Side-chain replacements in a nanobody modelled against an AsnC/Lrp ligand-binding domain

The surface covered by the binder comprised two helices and an adjoining loop, and it mixed polar and charged side chains with a small hydrophobic patch. It belonged to an AsnC/Lrp transcription regulator ligand-binding domain protein from Nitrososphaerota, and the binder was a 121-residue nanobody. All structures and binding effects described here were computed estimates and would need experimental confirmation.

Target sequence: MTITVILHIYVESNKLENVCKLLNSMHEVSDVFEVTGDYDVIAVMEAESVSKFREILKTDLLKIEGIKAITSSIVLHTHKRNGEVLEV

Starting nanobody sequence: DVQLQESGGGSVQAGGSLTLSCTASGLTFERYLMGWYRQAPGKERELIAGIYSSGRRQYKDSVQGRFIITRDNTGDNTKSTVTLQMNRLKPEDTAVYYCNTDNLITLEETWGQGTRVTVSS

In silico complex, binder last:
């Protein structure tokens, strides 16, 4: 009954540690990766619903200093996780 | 407003143990890091152990395996008590230890007054 959301986060250059601390403080977030490429951080989170995800986004993520942009991808289906193939 | 009450500390010989405690009252925000910084003479204050609101723990490499941070949120949801068990203490652990709460949404911090720990060889 949960949804999985992948967050691609672009941060201000001197705010990376603070953004990662916030993500670490969120029990909804299972993974936090500092990455190369177009974004600085990728996070994987779970939410009870799209509505709940939107609430977390607005209250915790979009209002803090240091995040320039977030692109979220709601996972439609997980084919493989932690090295294991999952059934539909 | 967050209020911090620290306790513990003191003097001990190398190899000994001490326990620090910090109670935060007025802790009304959901996303935080709470823990201890320390400041040795002539050095800058450094985070040594913390516990996130999620329950995840973070340790500085030099104390990993020797220090254990735990949190007790029993009772009022606006209070949190964090305990730092410091084992196998070394003279280089001598410092003033400050309890800290960091609101990770607003980036506002609250600091304790500091607790002296002295480890003699």
């Amino acid at each position: 009954m949960t949804i999985t959301v992948i967050l691609h986060i672009y941060v201000e250059s001197n705010k990376l540690e603070n953004v990662c601390k916030l993500l670490n403080s969120m029990h909804e977030v299972s993974d936090v990766f500092e990455v190369t490429g177009d974004y600085d951080v990728i996070a994987v989170m779970e939410a009870e619903s799209v509505s709940k995800f939107r609430e977390i986004l607005k209250t915790d993520l979009l209002k803090i200093e240091g995040i320039k942009a977030i692109t979220s991808s709601i996972v439609l289906h997980t084919h493989k996780r932690n090295g294991e193939v999952l059934e539909v | 407003d967050v209020q911090l009450q620290e306790s513990g500390g003191g003097s001990v010989q190398a190899g000994g143990s001490l326990t620090l405690s910090c109670t935060a009252s007025g802790l009304t925000f959901e996303r935080y890091l709470m823990g201890w910084y320390r400041q040795a003479p002539g050095k800058e204050r450094e985070l040594i152990a913390g516990i996130y609101s999620s329950g995840r723990r973070q340790y500085k490499d030099s104390v990993q395996g020797r220090f254990i941070i735990t949190r007790d949120n029993t009772g009022d949801n606006t209070k949190s008590t964090v305990t730092l068990q410091m084992n196998r203490l070394k003279p280089e652990d001598t410092a003033v230890y400050y309890c800290n709460t960091d609101n990770l949404i607003t980036l506002e911090e609250t600091w304790g007054q500091g607790t002296r720990v002295t480890v003699s060889s």

Nanobody numbering was sequential along the chain. In the starting model, R31 of CDR1 lay against target L22 and M26 and formed salt bridges with target E28 and D60. CDR2 residues Y52, S53, S54 and R56 met the end of one target helix and the loop after it, while L104 and I105 of CDR3 covered target L22. Each step made replacements in the nanobody and was compared with the template, the best design up to that point.

Step 1 introduced L33E/Y52P. L33 in CDR1 had grazed target K21, and Y52 had rested on target K21, N24 and S25. Predicted affinity fell sharply, and no reliable pose was found. Proline removed the aromatic face and may have distorted CDR2, although its effect could not be separated from that of the new charge.

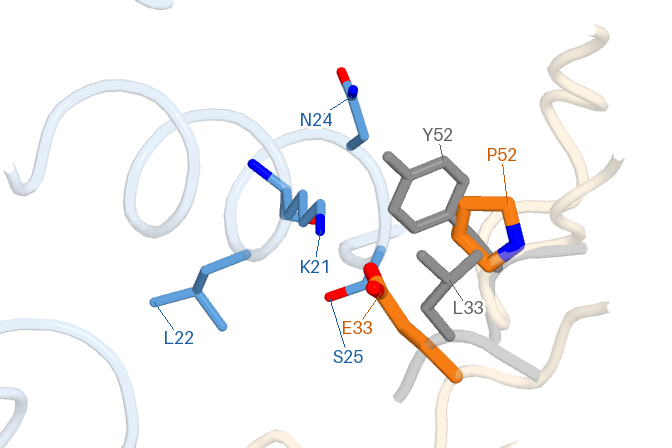
L33E/Y52P overlaid near target K21, L22, N24 and S25, with old side chains gray, new ones orange and target residues blue. Only one of the repeated predictions is pictured each time, with dashes for its possible hydrogen bonds; the text follows the consensus of the predictions, so the two can differ.

Step 2 combined S53I/L104I. S53 had hydrogen-bonded to the backbone of target S25, and L104 had contacted target K21 and L22. The computed call was much worse, with no dependable placement of the binder. Isoleucine has no hydroxyl to offer the backbone, and its branching close to the main chain may have fitted either position poorly.

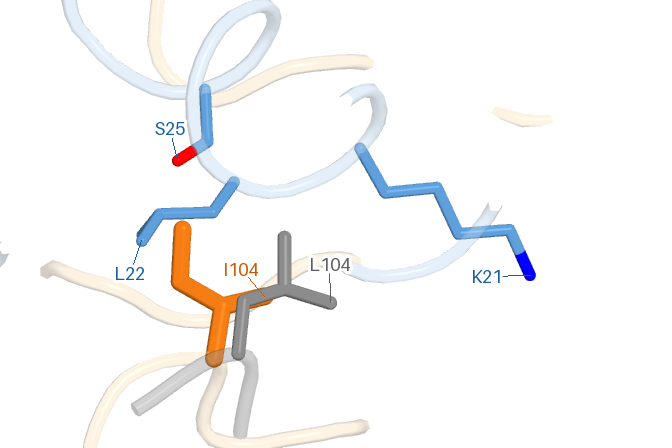
L104I overlaid beside target K21, L22 and S25.

Step 3 paired Y52L/I105V, replacing the ring over target K21, N24 and S25 and an isoleucine that had touched target L22 and D60. In their presence, predicted binding appeared greatly diminished, and the pose was uncertain. Both replacements kept hydrophobic character but shortened the side chain, suggesting that shape and reach mattered.

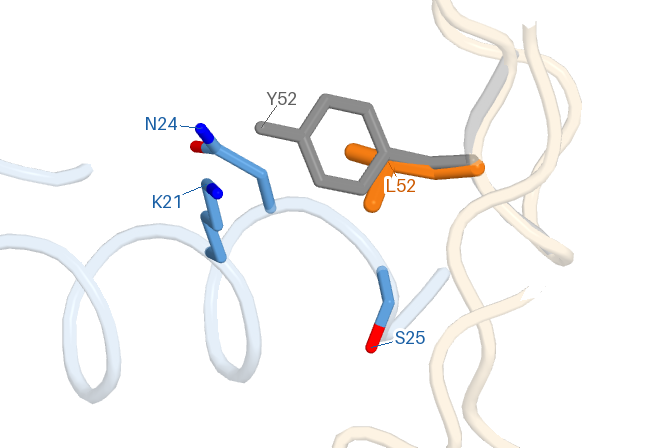
Y52L overlaid against target K21, N24 and S25.

Step 4 made L104W alone, at the CDR3 position facing target K21 and L22. Relative to the template, modelled binding deteriorated severely, and no credible complex emerged. The indole was probably too bulky for a position so close to the helix.

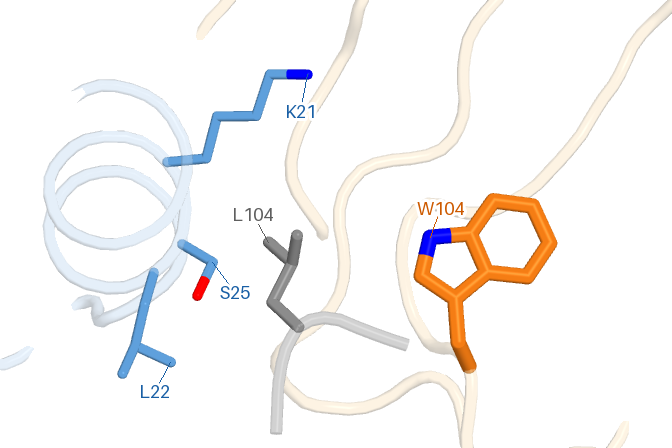
L104W overlaid beside target K21, L22 and S25.

Step 5 made Y52F, removing only the hydroxyl from the ring that lay on target K21, N24 and S25. With this replacement, the predicted hold on the target loosened. The binder adopted a different pose, with F52 against target L76. The hydroxyl may therefore have helped locate the ring on its polar patch.

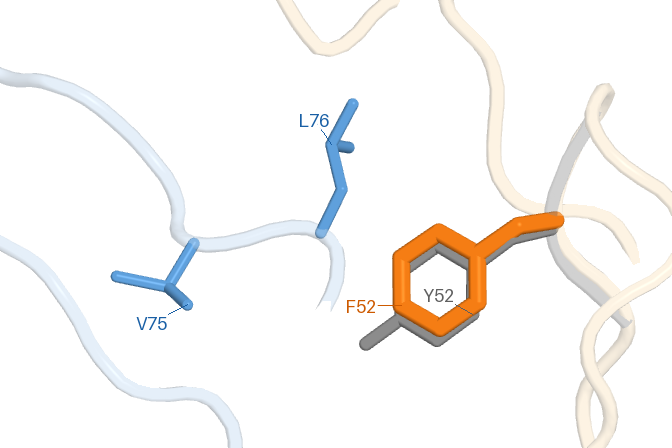
Y52F near target V75 and L76, with the old binder laid onto the new pose.

Step 6 introduced L33D/S53Q, altering a marginal contact with target K21 and the hydrogen bond to the target S25 backbone. Modelling suggested that the binder lost much of its affinity, and it could not be placed with confidence. Glutamine can donate hydrogen bonds but may have been too long to stand in for serine, and an acid near K21 did not rescue the pair.

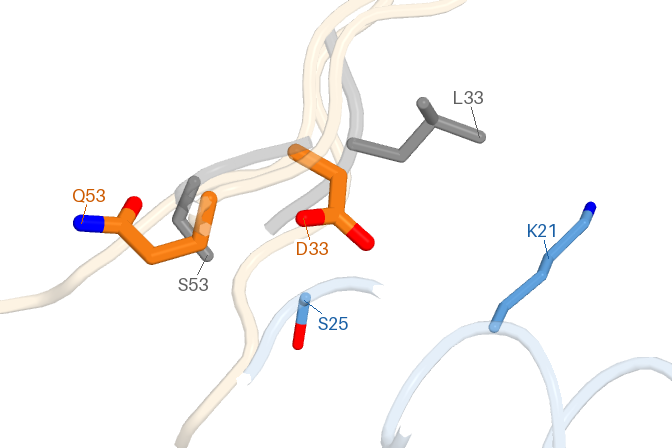
L33D/S53Q overlaid near target K21 and S25.

Step 7 made Y52T, exchanging the ring on target K21, N24 and S25 for a short hydroxyl-bearing side chain. Estimated affinity dropped steeply, leaving no trustworthy pose. A hydroxyl alone seemed insufficient without the ring to carry it outward and cover the helix.

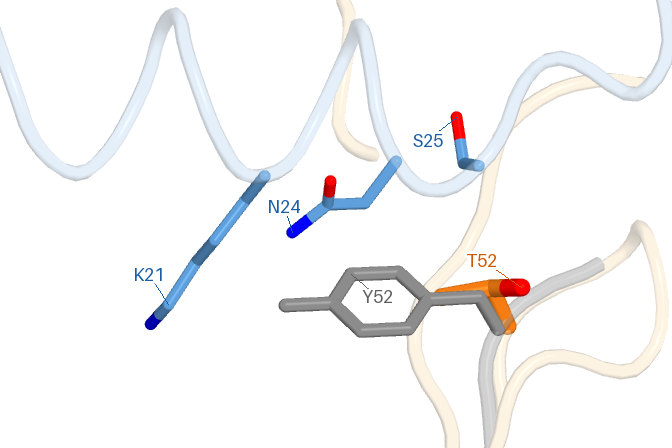
Y52T overlaid against target K21, N24 and S25.

Step 8 combined R56F/I105V. R56 had hydrogen-bonded to the backbone of target N24, M26 and V29, and I105 had lain on target L22 and D60. The prediction was for worse binding. F56 only skimmed the arginine's former partners, and V105 scarcely reached L22. Binder R31 gained contact with target S25 but lost its salt bridge to target E28. A large nonpolar ring beside backbone carbonyls, the shorter valine, or both could have been responsible.

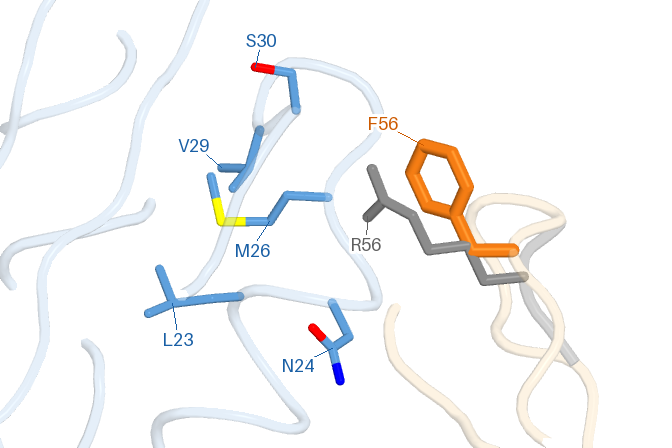
R56F beside target L23, N24, M26, V29 and S30.

Step 9 paired Y32N/S53N. Y32 in CDR1 had brushed target S25, whose backbone accepted the hydrogen bond from S53. Modelled binding appeared strongly diminished, and the complex was not reliably defined. Serine's small size may have been needed at position 53, though the loss of Y32 could also have unsettled CDR1.

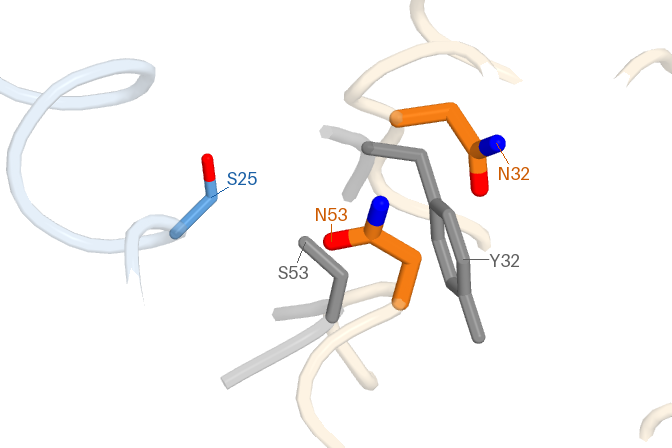
Y32N/S53N near target S25.

Step 10 made L33Y, enlarging a residue that had only just reached target K21. Computed binding deteriorated relative to the template. Y33 made no consistent contact with the target, while binder D102 gained a salt bridge to target K21. These contacts did not explain the decline.

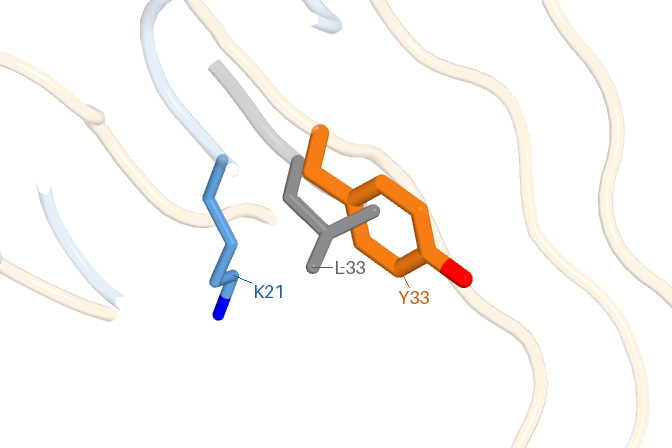
L33Y near target K21.

Step 11 made Y52A, trimming the side chain over target K21, N24 and S25 to a methyl group. The predicted hold loosened greatly, and no convincing pose remained. As with threonine, the likely cause was loss of the broad surface that seated CDR2 on the helix.

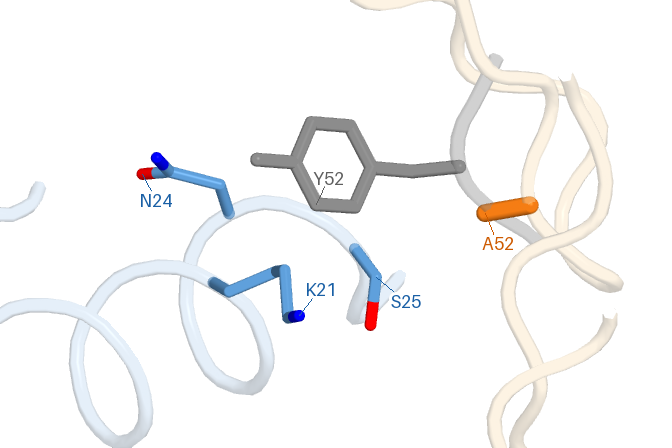
Y52A overlaid against target K21, N24 and S25.

Step 12 introduced R56A/L107Q. R56 had bonded to the backbone of target N24, M26 and V29, whereas L107 in CDR3 had only grazed target N18 and E65. Modelling suggested that the binder gained affinity, and this variant became the template. A56 barely reached N24, but Q107 settled against N18. Binder R31 gained contact with target S25, including a hydrogen bond to its backbone, and lost the salt bridge to target E28. The R56 hydrogen bonds were thus dispensable in this pairing. Glutamine may have suited the polar N18 better than leucine did, but neither replacement could be credited alone.

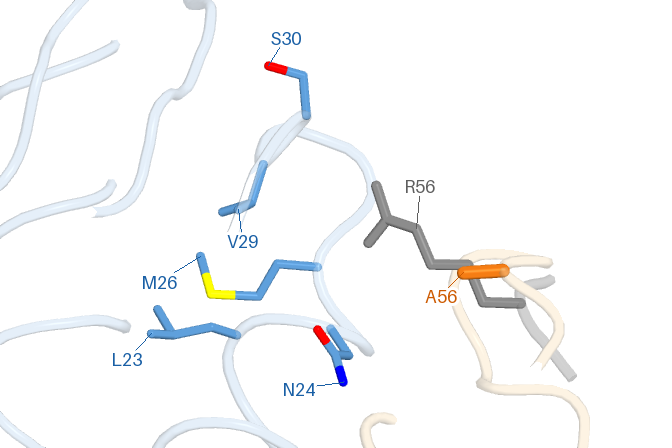
R56A beside target L23, N24, M26, V29 and S30.

Step 13 made L104A. In the new template, L104 had lain against target K21 and L22, with its backbone hydrogen-bonded to target N18. Predicted affinity rose, and the replacement was carried forward. A104 kept the K21 and L22 contacts without the hydrogen bond. Binder R31 left target S25, regained its salt bridge to E28 and rested against D60. Binder D102 moved against target K21, and binder I105 lost contact with target L22. Together with the tryptophan result, this suggested a tight space in which a small side chain let neighbouring residues seat more favorably.

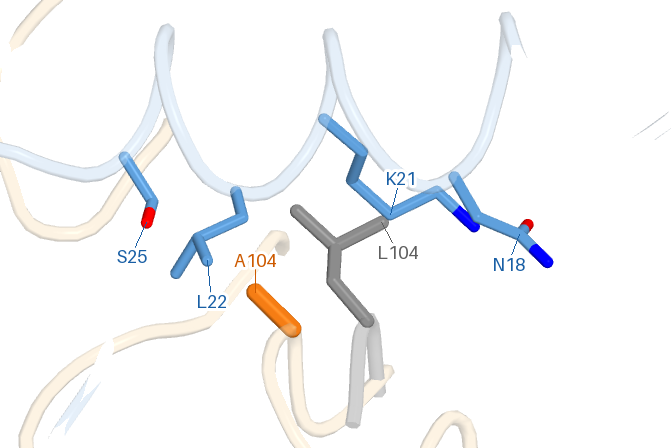
L104A beside target N18, K21, L22 and S25.

Step 14 made G50T at a CDR2 position with no persistent target contact. The computed call was no appreciable difference, and the template was retained. T50 also stayed clear of the target. Binder L33 gained contact with target K21 as binder D102 and A104 lost theirs against it, an exchange that may have roughly balanced.

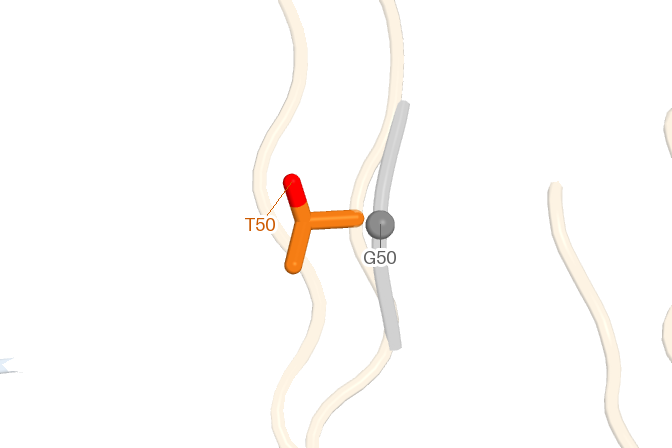
G50T, with no target residue close enough to be drawn.

Step 15 combined S54V/Q107H. S54 had hydrogen-bonded to the backbone of target N24, shared a main-chain hydrogen bond with S25, and nestled against S25, M26 and H27. Q107 had contacted target N18. With both replacements present, predicted binding appeared much diminished, and the binder had no secure pose. Valine lacked the hydroxyl and may have crowded this close approach, although histidine could have contributed.

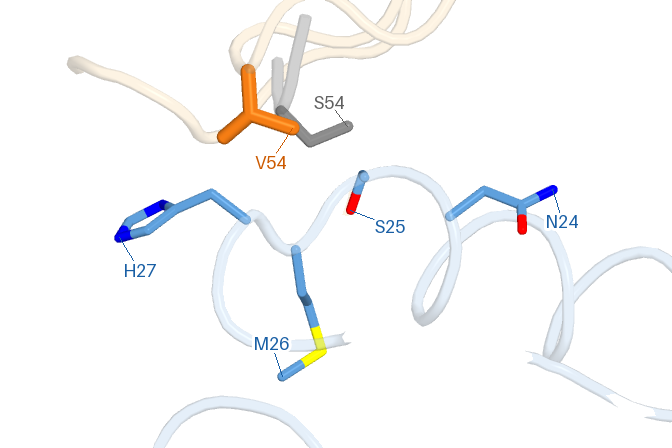
S54V overlaid against target N24, S25, M26 and H27.

Step 16 paired Y52F/Q107L. In this template, Y52 had hydrogen-bonded to target N24 as well as covering K21, N24 and S25, and Q107 had rested on target N18. Modelled binding deteriorated markedly, with no reliable pose. Each replacement removed a polar group beside a target asparagine, so either might have mattered.

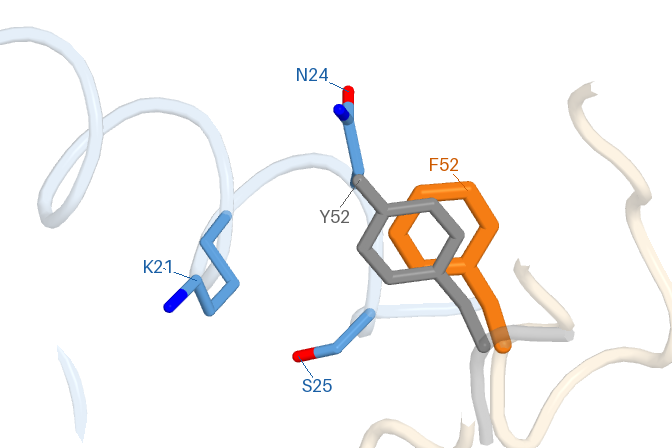
Y52F overlaid against target K21, N24 and S25.

Step 17 introduced L33N/I105L. L33 had made no lasting target contact, and I105 had lain against target D60. The predicted hold loosened. N33 brushed target K21 and S25, and L105 reached both L22 and D60, but binder D102 and A104 no longer pressed against K21. Similar losses had been tolerated in step 14, when L33 took up that contact. Asparagine may have been a poorer substitute, though the share due to I105L was unknown.

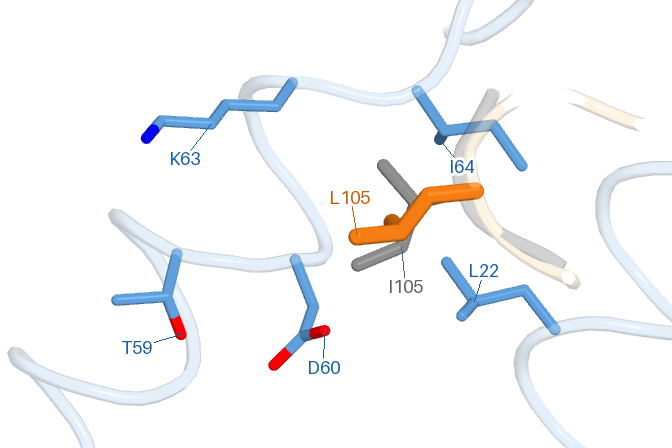
I105L among target L22, T59, D60, K63 and I64.

Step 18 made Y52F alone, at the ring that covered target K21, N24 and S25 and hydrogen-bonded to N24. Modelling suggested a large loss of affinity, and no dependable pose was obtained. Removing the hydroxyl was therefore enough to produce an outcome like that of step 16, probably because its bond to N24 helped anchor the ring.

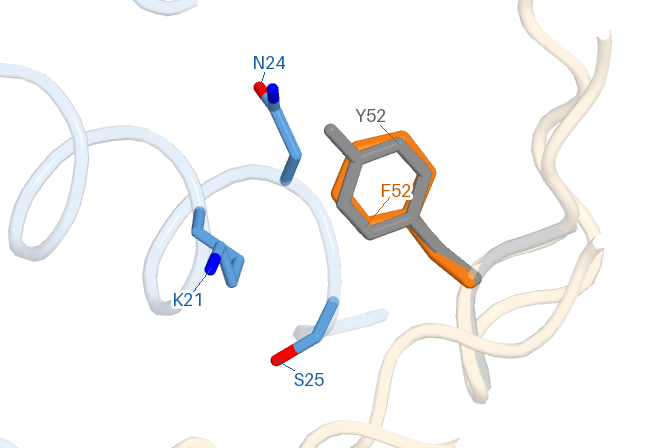
Y52F overlaid on the template beside target K21, N24 and S25.

The best design was the product of step 13, carrying R56A/L104A/L107Q. It was predicted to bind far better than the starting nanobody, and its interface was modelled with confidence.

Final nanobody sequence: DVQLQESGGGSVQAGGSLTLSCTASGLTFERYLMGWYRQAPGKERELIAGIYSSGARQYKDSVQGRFIITRDNTGDNTKSTVTLQMNRLKPEDTAVYYCNTDNAITQEETWGQGTRVTVSS

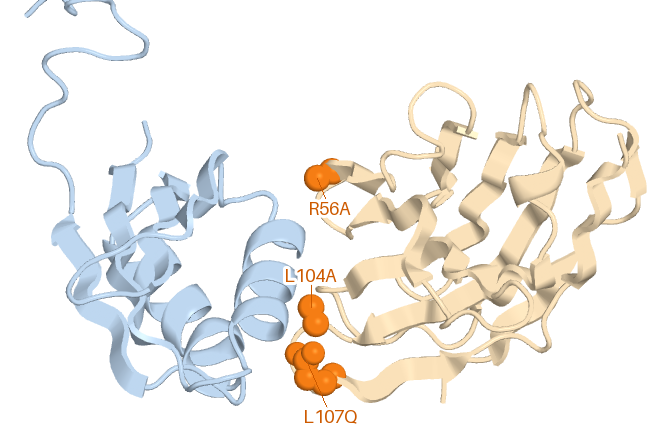
The final complex, with the target pale blue, the binder pale orange and the side chains that differ from the start as orange spheres.

Overall, the predictions favored a binder fitted closely to the target helix from N18 to S25 and the loop beyond it. Binder position 52 called for tyrosine, with its ring over K21, N24 and S25 and its hydroxyl available to N24. Small serines at 53 and 54 bonded to the target backbone, and every variant that replaced one fared far worse, though always alongside another replacement. Binder R31 paired with target E28 and D60 while covering L22 and M26, and binder D102 formed a salt bridge with target K21, but neither was varied.

In CDR3, the predictions favored alanine at 104 against target K21 and L22, with isoleucine retained at 105 beside D60. Glutamine at 107, next to N18, was favored jointly with alanine at 56. The changes to avoid were loss of the ring or hydroxyl at 52, added bulk at 104 and, less certainly, larger side chains at 53 or 54 and replacement of L33.